Designing a minibinder against chicken Regulator of G-protein signaling 4

A tyrosine in a loop is the only aromatic residue at this largely helical site on Regulator of G-protein signaling 4 from Gallus gallus. The binder is an 82-residue minibinder, and each variant applies its edits to the best design so far.

Target sequence: MCKGLAALPATCLKSAKDMKHRLGVLLQKSDSCDYGSSQGKKEKVSSSQRVSQEEVKKWAESLENLIHHDRGLAAFRAFLKSEYSEENIEFWVSCEDYKKTKSPAKLSTKARKIYDEFISVQATKEVNLDSCTREKTSHNMLEPTLSCFDEAQRKIFTLMEKDSYRRFLKSPYLDLVSPPRAGCGPENCKRAHAHALDCNSNIISQCA

Starting binder sequence: PSPELRELIEDYDDRMRELHAMMRRFNRSMEEQFERAERARDPEREFRELLRAYDDGMRLIDGLMAENEELAREIRRALRRQ

This is the structural model for those sequences.
Amino acid sequence: MCKGLAALPATCLKSAKDMKHRLGVLLQKSDSCDYGSSQGKKEKVSSSQRVSQEEVKKWAESLENLIHHDRGLAAFRAFLKSEYSEENIEFWVSCEDYKKTKSPAKLSTKARKIYDEFISVQATKEVNLDSCTREKTSHNMLEPTLSCFDEAQRKIFTLMEKDSYRRFLKSPYLDLVSPPRAGCGPENCKRAHAHALDCNSNIISQCA
Amino acid sequence: PSPELRELIEDYDDRMRELHAMMRRFNRSMEEQFERAERARDPEREFRELLRAYDDGMRLIDGLMAENEELAREIRRALRRQ
């Protein structure tokens, strides 16, 4: 017969919960010293400046709007770091900076650094490019121009737009930079539907 | 199962594999940062920053788990029809 659908191993979830508990215990001491601001002044500025709801709406409309805003870019970079896929946005940002190069003498050096970090077969932060685009970019390195990474940059943008951007819009990272919402939080609804760790044994009894 | 249902099951398996890999990396990263924070000049500040990073990462993981559960429900419905 069939086996059930896969579930997360209980040990992974336990390890994550153990970390939260360990941090809670360690920080319990700091709760007794809760008055950390000086002289009755409250340093509420620890939360960064919040963006308007209208700006957040623009970020949800396109990846371009998101990454051309300083705060949107910062949130998206943090999200991609949490997914271990920050190489794509770092490449994209590096290409934007490269195109602002004013000195022709610096083009070759800057282009080589970007190529070696992101595109070379020995790159430590290799981005996922098809072989045709990789070969064209390699050829461009013979005489680098301001546009030498444009095709690779566009393809990496499209890759992010189709995949990680969609996930970012559903992630808590967007909420972290958004203005406070009135009232009802979807978080309570989500937590009421949290997975049972052991559900895979009872879901499907049929197999091929 | 139908070819369409088989594709849903494969998609689910891929998503669960990715989620599991993400959780392993998350747990290892949190543990490494914890050890560094213990040795930091200001350990309490580092632990507070680590707790924020934990909450951020778990919020992401919770969202992905919810998406995978929705896919699992779709698969279960399709299996009942077959």

All structures and effects on binding described here are computed predictions, and none comes from a laboratory measurement.

1. Problem: Give a verdict on p.Met23Phe, in binder helix 1: tighter, looser or the same predicted binding? Solution: Looser. A flexible side chain becomes a rigid aromatic ring, but neither design is placed reliably on the target, so contacts cannot explain the loss. The starting design stays.

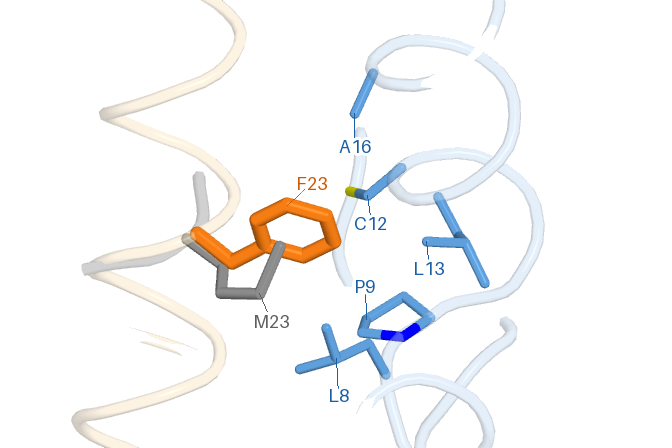
The p.Met23Phe edit near target Leu8, Pro9, Cys12, Leu13 and Ala16, with the old binder laid onto the new pose, the old side chain gray, the new one orange and target residues blue. Dashes in these pictures mark polar contacts in a single prediction; only those that persist from model to model count as bonds in the text.

2. Problem: Does the variant with p.Tyr12Met in helix 1 and p.Asp56Met and p.Gly63Glu in helix 2 lose or gain affinity? Solution: It is predicted to lose affinity. The binder still has no dependable position on the target, and the effects of these edits cannot be separated. All are dropped.

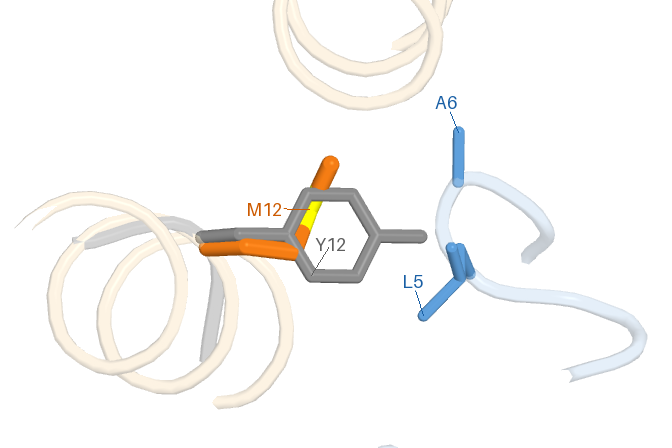
The p.Tyr12Met edit near target Leu5 and Ala6, with the old binder laid onto the new pose.

3. Problem: True or false: p.Asp14Ile, in helix 1, strengthens binding. Solution: True, predicted binding improves greatly. The binder now takes a well-defined position, although its Ile14 only grazes target Leu159. So light a contact suggests that removing the aspartate's charge may matter as much as adding a hydrophobic group. The edit is carried forward.

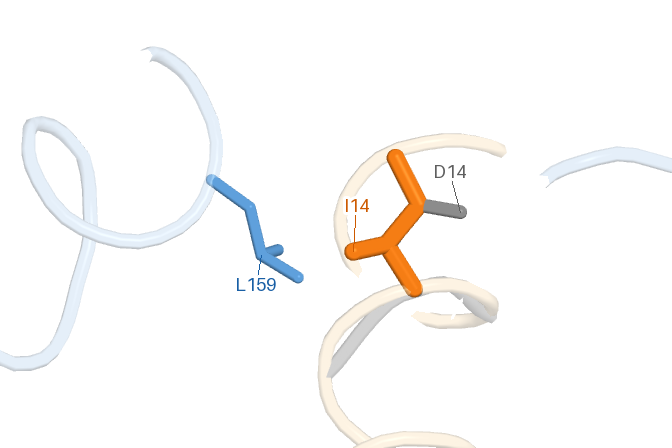
The p.Asp14Ile edit near target Leu159, with the old binder laid onto the new pose.

4. Problem: What is the verdict on p.Asp13Asn, one position earlier? Solution: Unfavourable, with much weaker predicted binding. Binder Asp13 only brushes target Ala6, yet with the neutral amide in its place the binder's position becomes uncertain again. That faint contact does not explain so large a loss. Asp13 stays.

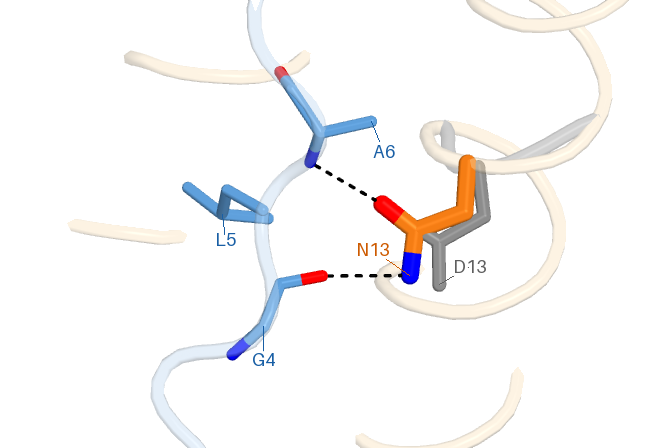
The p.Asp13Asn edit near target Gly4, Leu5 and Ala6, with the old binder laid onto the new pose.

5. Problem: Is the variant with p.Glu18Gln, in helix 1, a stronger binder? Solution: Yes, it is predicted to be stronger. Binder Glu18 hydrogen-bonds to target Asn128 and lies against both it and Leu159, whereas Gln18 keeps only the Leu159 contact. Binder Arg25 also shifts a hydrogen bond from the backbone of target Tyr84 to that of Glu126. The gain may come from shedding a negative charge near target Asp163. The edit is kept.

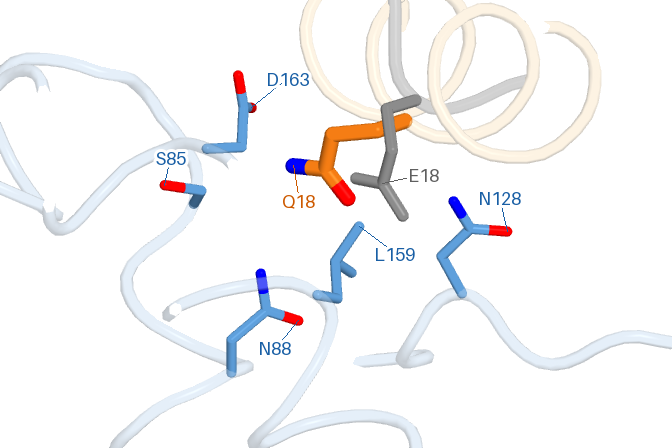
The p.Glu18Gln edit among target Ser85, Asn88, Asn128, Leu159 and Asp163.

6. Problem: Give a verdict on p.His20Val, p.Ser29Met and p.Phe34Leu together, all in helix 1: tighter, looser or the same? Solution: Looser, by prediction. Binder positions 20 and 29 still touch target Pro9 and Tyr84, respectively. Binder Phe34 spans target Met19, Arg22, Leu23 and Leu26, while the smaller leucine reaches only Met19. Binder Arg17 and Arg25 also lose hydrogen bonds to target Asn128 and Glu126. This variant alone cannot show which edit is responsible, and none is kept.

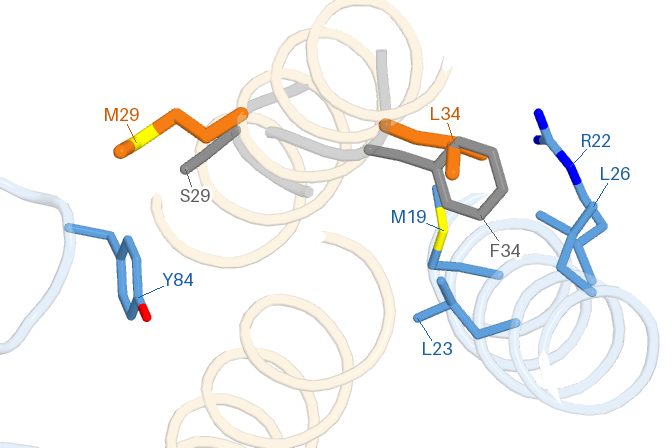
The p.Phe34Leu and p.Ser29Met edits with target Met19, Arg22, Leu23, Leu26 and Tyr84.

7. Problem: Is affinity lost or gained with p.Gln18Tyr and p.Ser29Asp in helix 1 plus p.Leu51Asp in helix 2? Solution: Predicted affinity is lost. Binder Tyr18 keeps the contact with target Leu159 and adds hydrogen bonds to Glu83, Ser85 and Arg167, and binder Asp29 stays against target Tyr84. Binder Leu51 rests on target Leu23 and Leu27, whereas Asp51 gives up Leu23 and forms a salt bridge with target Lys20. Placing carboxylates against nonpolar surfaces may cost more than the new bonds return. The edits are discarded.

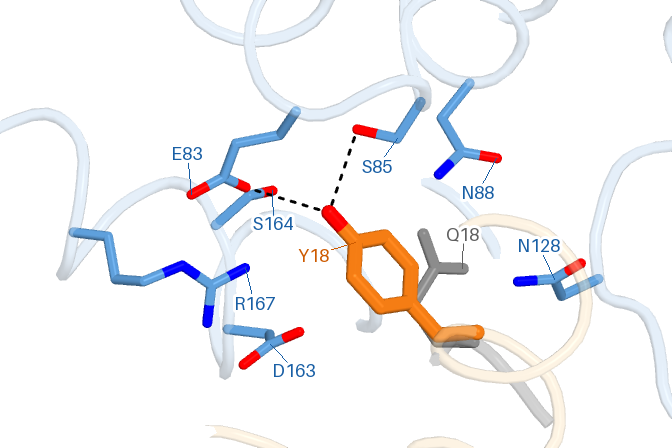
The p.Gln18Tyr edit among target Glu83, Ser85, Asn88, Asn128, Asp163, Ser164 and Arg167.

8. Problem: True or false: p.Met16Phe, in helix 1, strengthens binding. Solution: False; predicted binding is essentially unchanged. The ring keeps methionine's contacts with target Ala7 and Leu8 and adds Ala6. Binder Glu7 and Asp11 gain salt bridges to target Lys162, while binder Arg17 loses its hydrogen bond to target Asn128, so gains and losses may cancel. Binder Met16 stays.

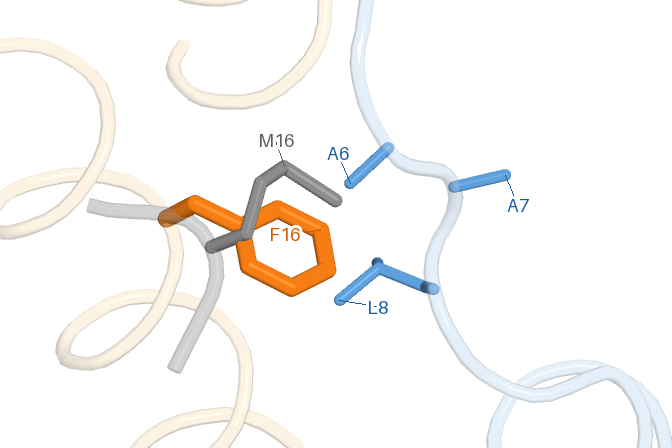
The p.Met16Phe edit beside target Ala6, Ala7 and Leu8.

9. Problem: What is the verdict on combining p.Arg15Asn, p.Gln18Tyr and p.Phe34Tyr in helix 1? Solution: Unfavourable, with far weaker predicted binding. Binder Arg15 sits near the like charge of target Arg166, while Asn15 just reaches target Asp163. Binder Tyr18 leaves target Leu159 and hydrogen-bonds to Glu83, Ser85 and Arg167, and binder Tyr34 covers the same patch as phenylalanine. Binder Arg17 again loses its bond to target Asn128, but the contacts do not account for the size of the drop. No edit is kept.

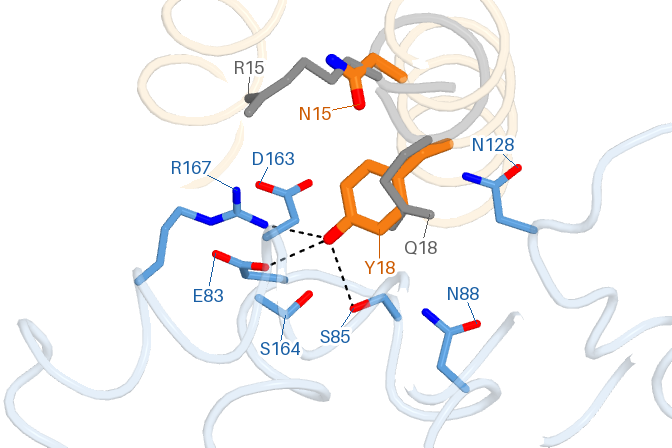
The p.Gln18Tyr and p.Arg15Asn edits with target Glu83, Ser85, Asn88, Asn128, Asp163, Ser164 and Arg167.

10. Problem: Is the variant with p.Gln18Arg, p.Phe34Tyr and p.Leu51Asp a stronger binder? Solution: No, it is predicted to be weaker. Binder Arg18 stays on target Leu159, bonds to its backbone and also touches Asp163. Binder Tyr34 preserves the ring's contacts, while Asp51 again trades target Leu23 for a salt bridge with Lys20. Both variants containing binder Asp51 fare worse, which hints that leucine suits this spot, though neither isolates the edit. The best design so far is unchanged.

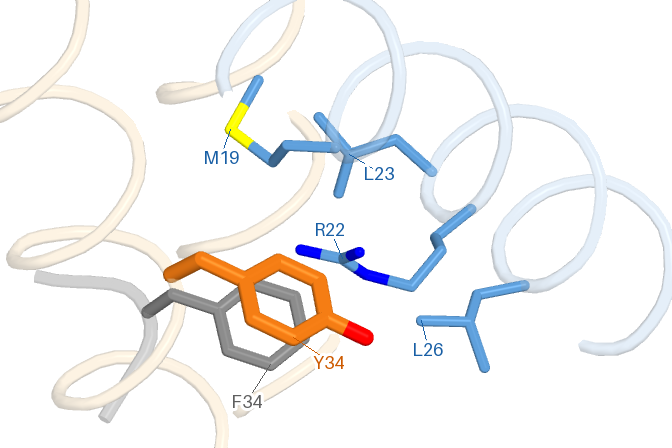
The p.Phe34Tyr edit beside target Met19, Arg22, Leu23 and Leu26.

11. Problem: Give a verdict on p.Phe34Leu alone: tighter, looser or the same? Solution: About the same, as computed. Leucine keeps target Met19 and lets go of Arg22, Leu23 and Leu26, so the ring's broad coverage appears dispensable. The loss in variant 6 therefore probably involves its other edits, alone or in combination. Binder Phe34 is retained.

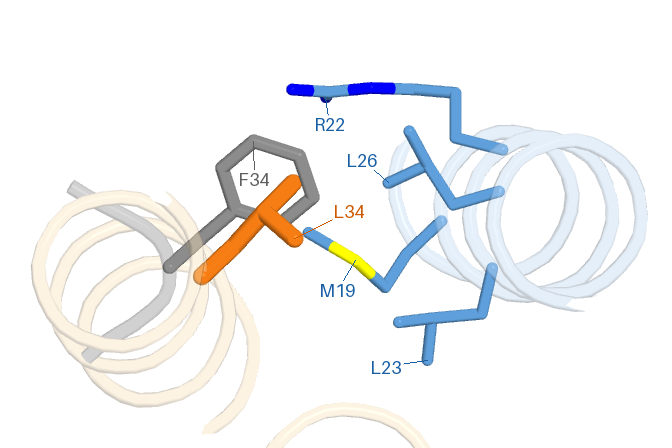
The p.Phe34Leu edit beside target Met19, Arg22, Leu23 and Leu26.

12. Problem: Relative to the best design so far, do p.Ala21Leu and p.Met23Phe in helix 1, with p.Phe47Tyr in helix 2, lose or gain affinity? Solution: Together they gain predicted affinity. Binder Ala21 has no lasting contact, but Leu21 reaches target Asn128. Binder Phe23 keeps methionine's contacts with target Leu8, Cys12 and Leu13 and adds Ala16. Binder Tyr47, like phenylalanine before it, lies on target Leu23, Leu26 and Leu27. Fuller packing is a plausible cause, but no single edit earns the credit. Since p.Met23Phe alone set back the starting design, any benefit from it would depend on context. All three are carried forward.

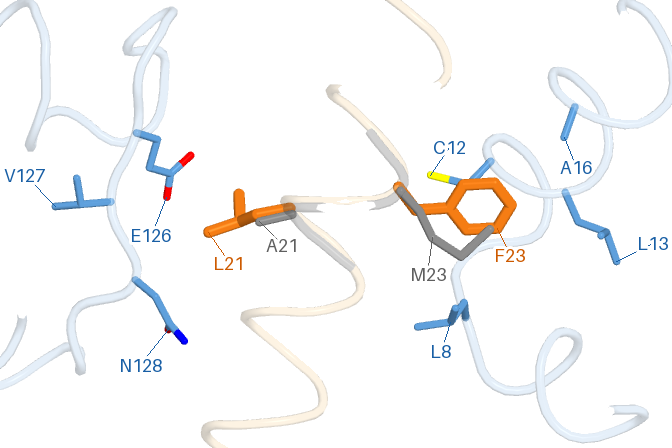
The p.Met23Phe and p.Ala21Leu edits with target Leu8, Cys12, Leu13, Ala16, Glu126, Val127 and Asn128.

13. Problem: True or false: p.Phe34Gln strengthens binding. Solution: False; modelled binding hardly changes. Of the ring's partners, target Met19, Arg22, Leu23 and Leu26, the polar glutamine touches only Leu26. As with leucine, the position seems tolerant, perhaps because helix 2 also covers this patch. Binder Phe34 stays.

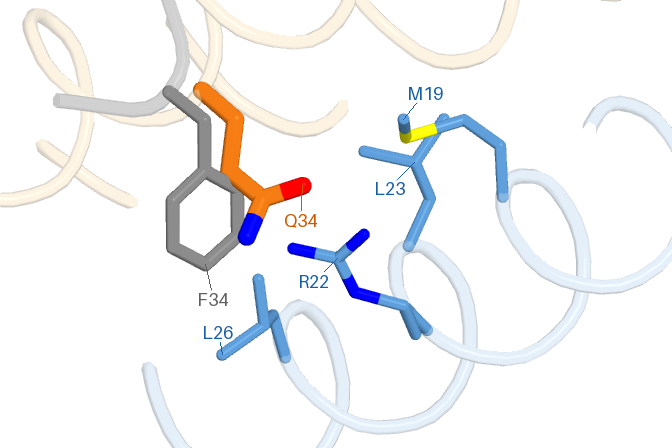
The p.Phe34Gln edit beside target Met19, Arg22, Leu23 and Leu26.

14. Problem: What is the verdict on p.Tyr54Gln, in helix 2? Solution: Neutral, with predicted binding about the same. Binder Tyr54 hydrogen-bonds to the backbone of target Ala16 and leans on Ala16, Met19 and Lys20. Glutamine preserves the bond and the Met19 contact, which may be all this position needs. The edit is not adopted.

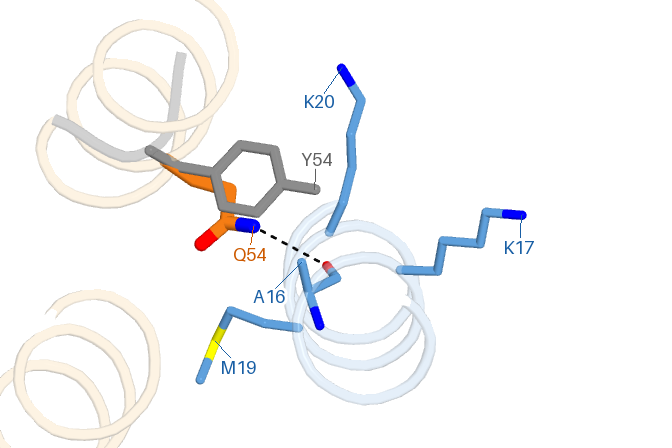
The p.Tyr54Gln edit beside target Ala16, Lys17, Met19 and Lys20.

The best design overall is variant 12, which carries p.Asp14Ile, p.Glu18Gln, p.Ala21Leu, p.Met23Phe and p.Phe47Tyr. It is predicted to bind far better than the start, with a confidently modelled interface.

Final binder sequence: PSPELRELIEDYDIRMRQLHLMFRRFNRSMEEQFERAERARDPEREYRELLRAYDDGMRLIDGLMAENEELAREIRRALRRQ

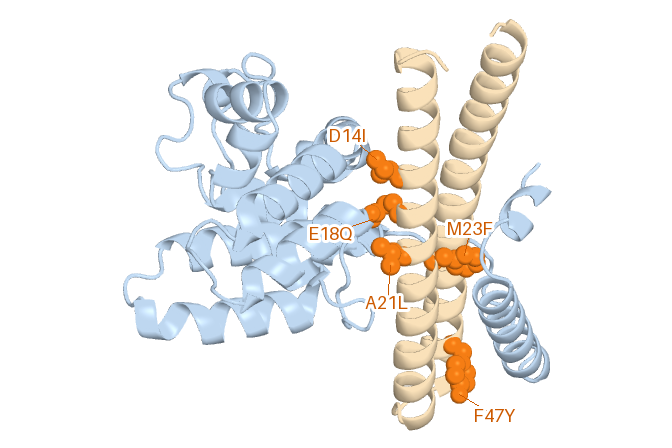
The whole final complex, with the target pale blue, the binder pale orange and the side chains that differ from the start as orange spheres.

The predictions favour a binder that covers the target's hydrophobic stretch from Leu8 to Leu27 with large nonpolar or aromatic side chains. Binder Phe23 sits by target Leu8, Cys12, Leu13 and Ala16, and binder Tyr47 and Leu51 by target Leu23 and Leu27. Near target Asn128 and Leu159, they favour uncharged binder residues: isoleucine at 14 and glutamine at 18, each supported by a single edit, and leucine at 21, supported only jointly with Phe23 and Tyr47.

Around these, binder Arg25, Phe26 and Ser29 meet the loop tyrosine, target Tyr84, and binder Arg17 and Gln18 hydrogen-bond to target Asn128 in the final model. Binder Arg15, Arg24 and Arg25 pair with target Asp163, Glu126 and Glu87, respectively, though no variant tests these salt bridges alone.

Predicted binding tolerates phenylalanine at binder position 16, leucine or glutamine at 34, and glutamine at 54. The predictions disfavour aspartate at 14, glutamate at 18 and asparagine in place of Asp13. Less certainly, because they appear only in combinations, they also disfavour aspartate at 51 and tyrosine or arginine at 18, despite the new polar bonds these make.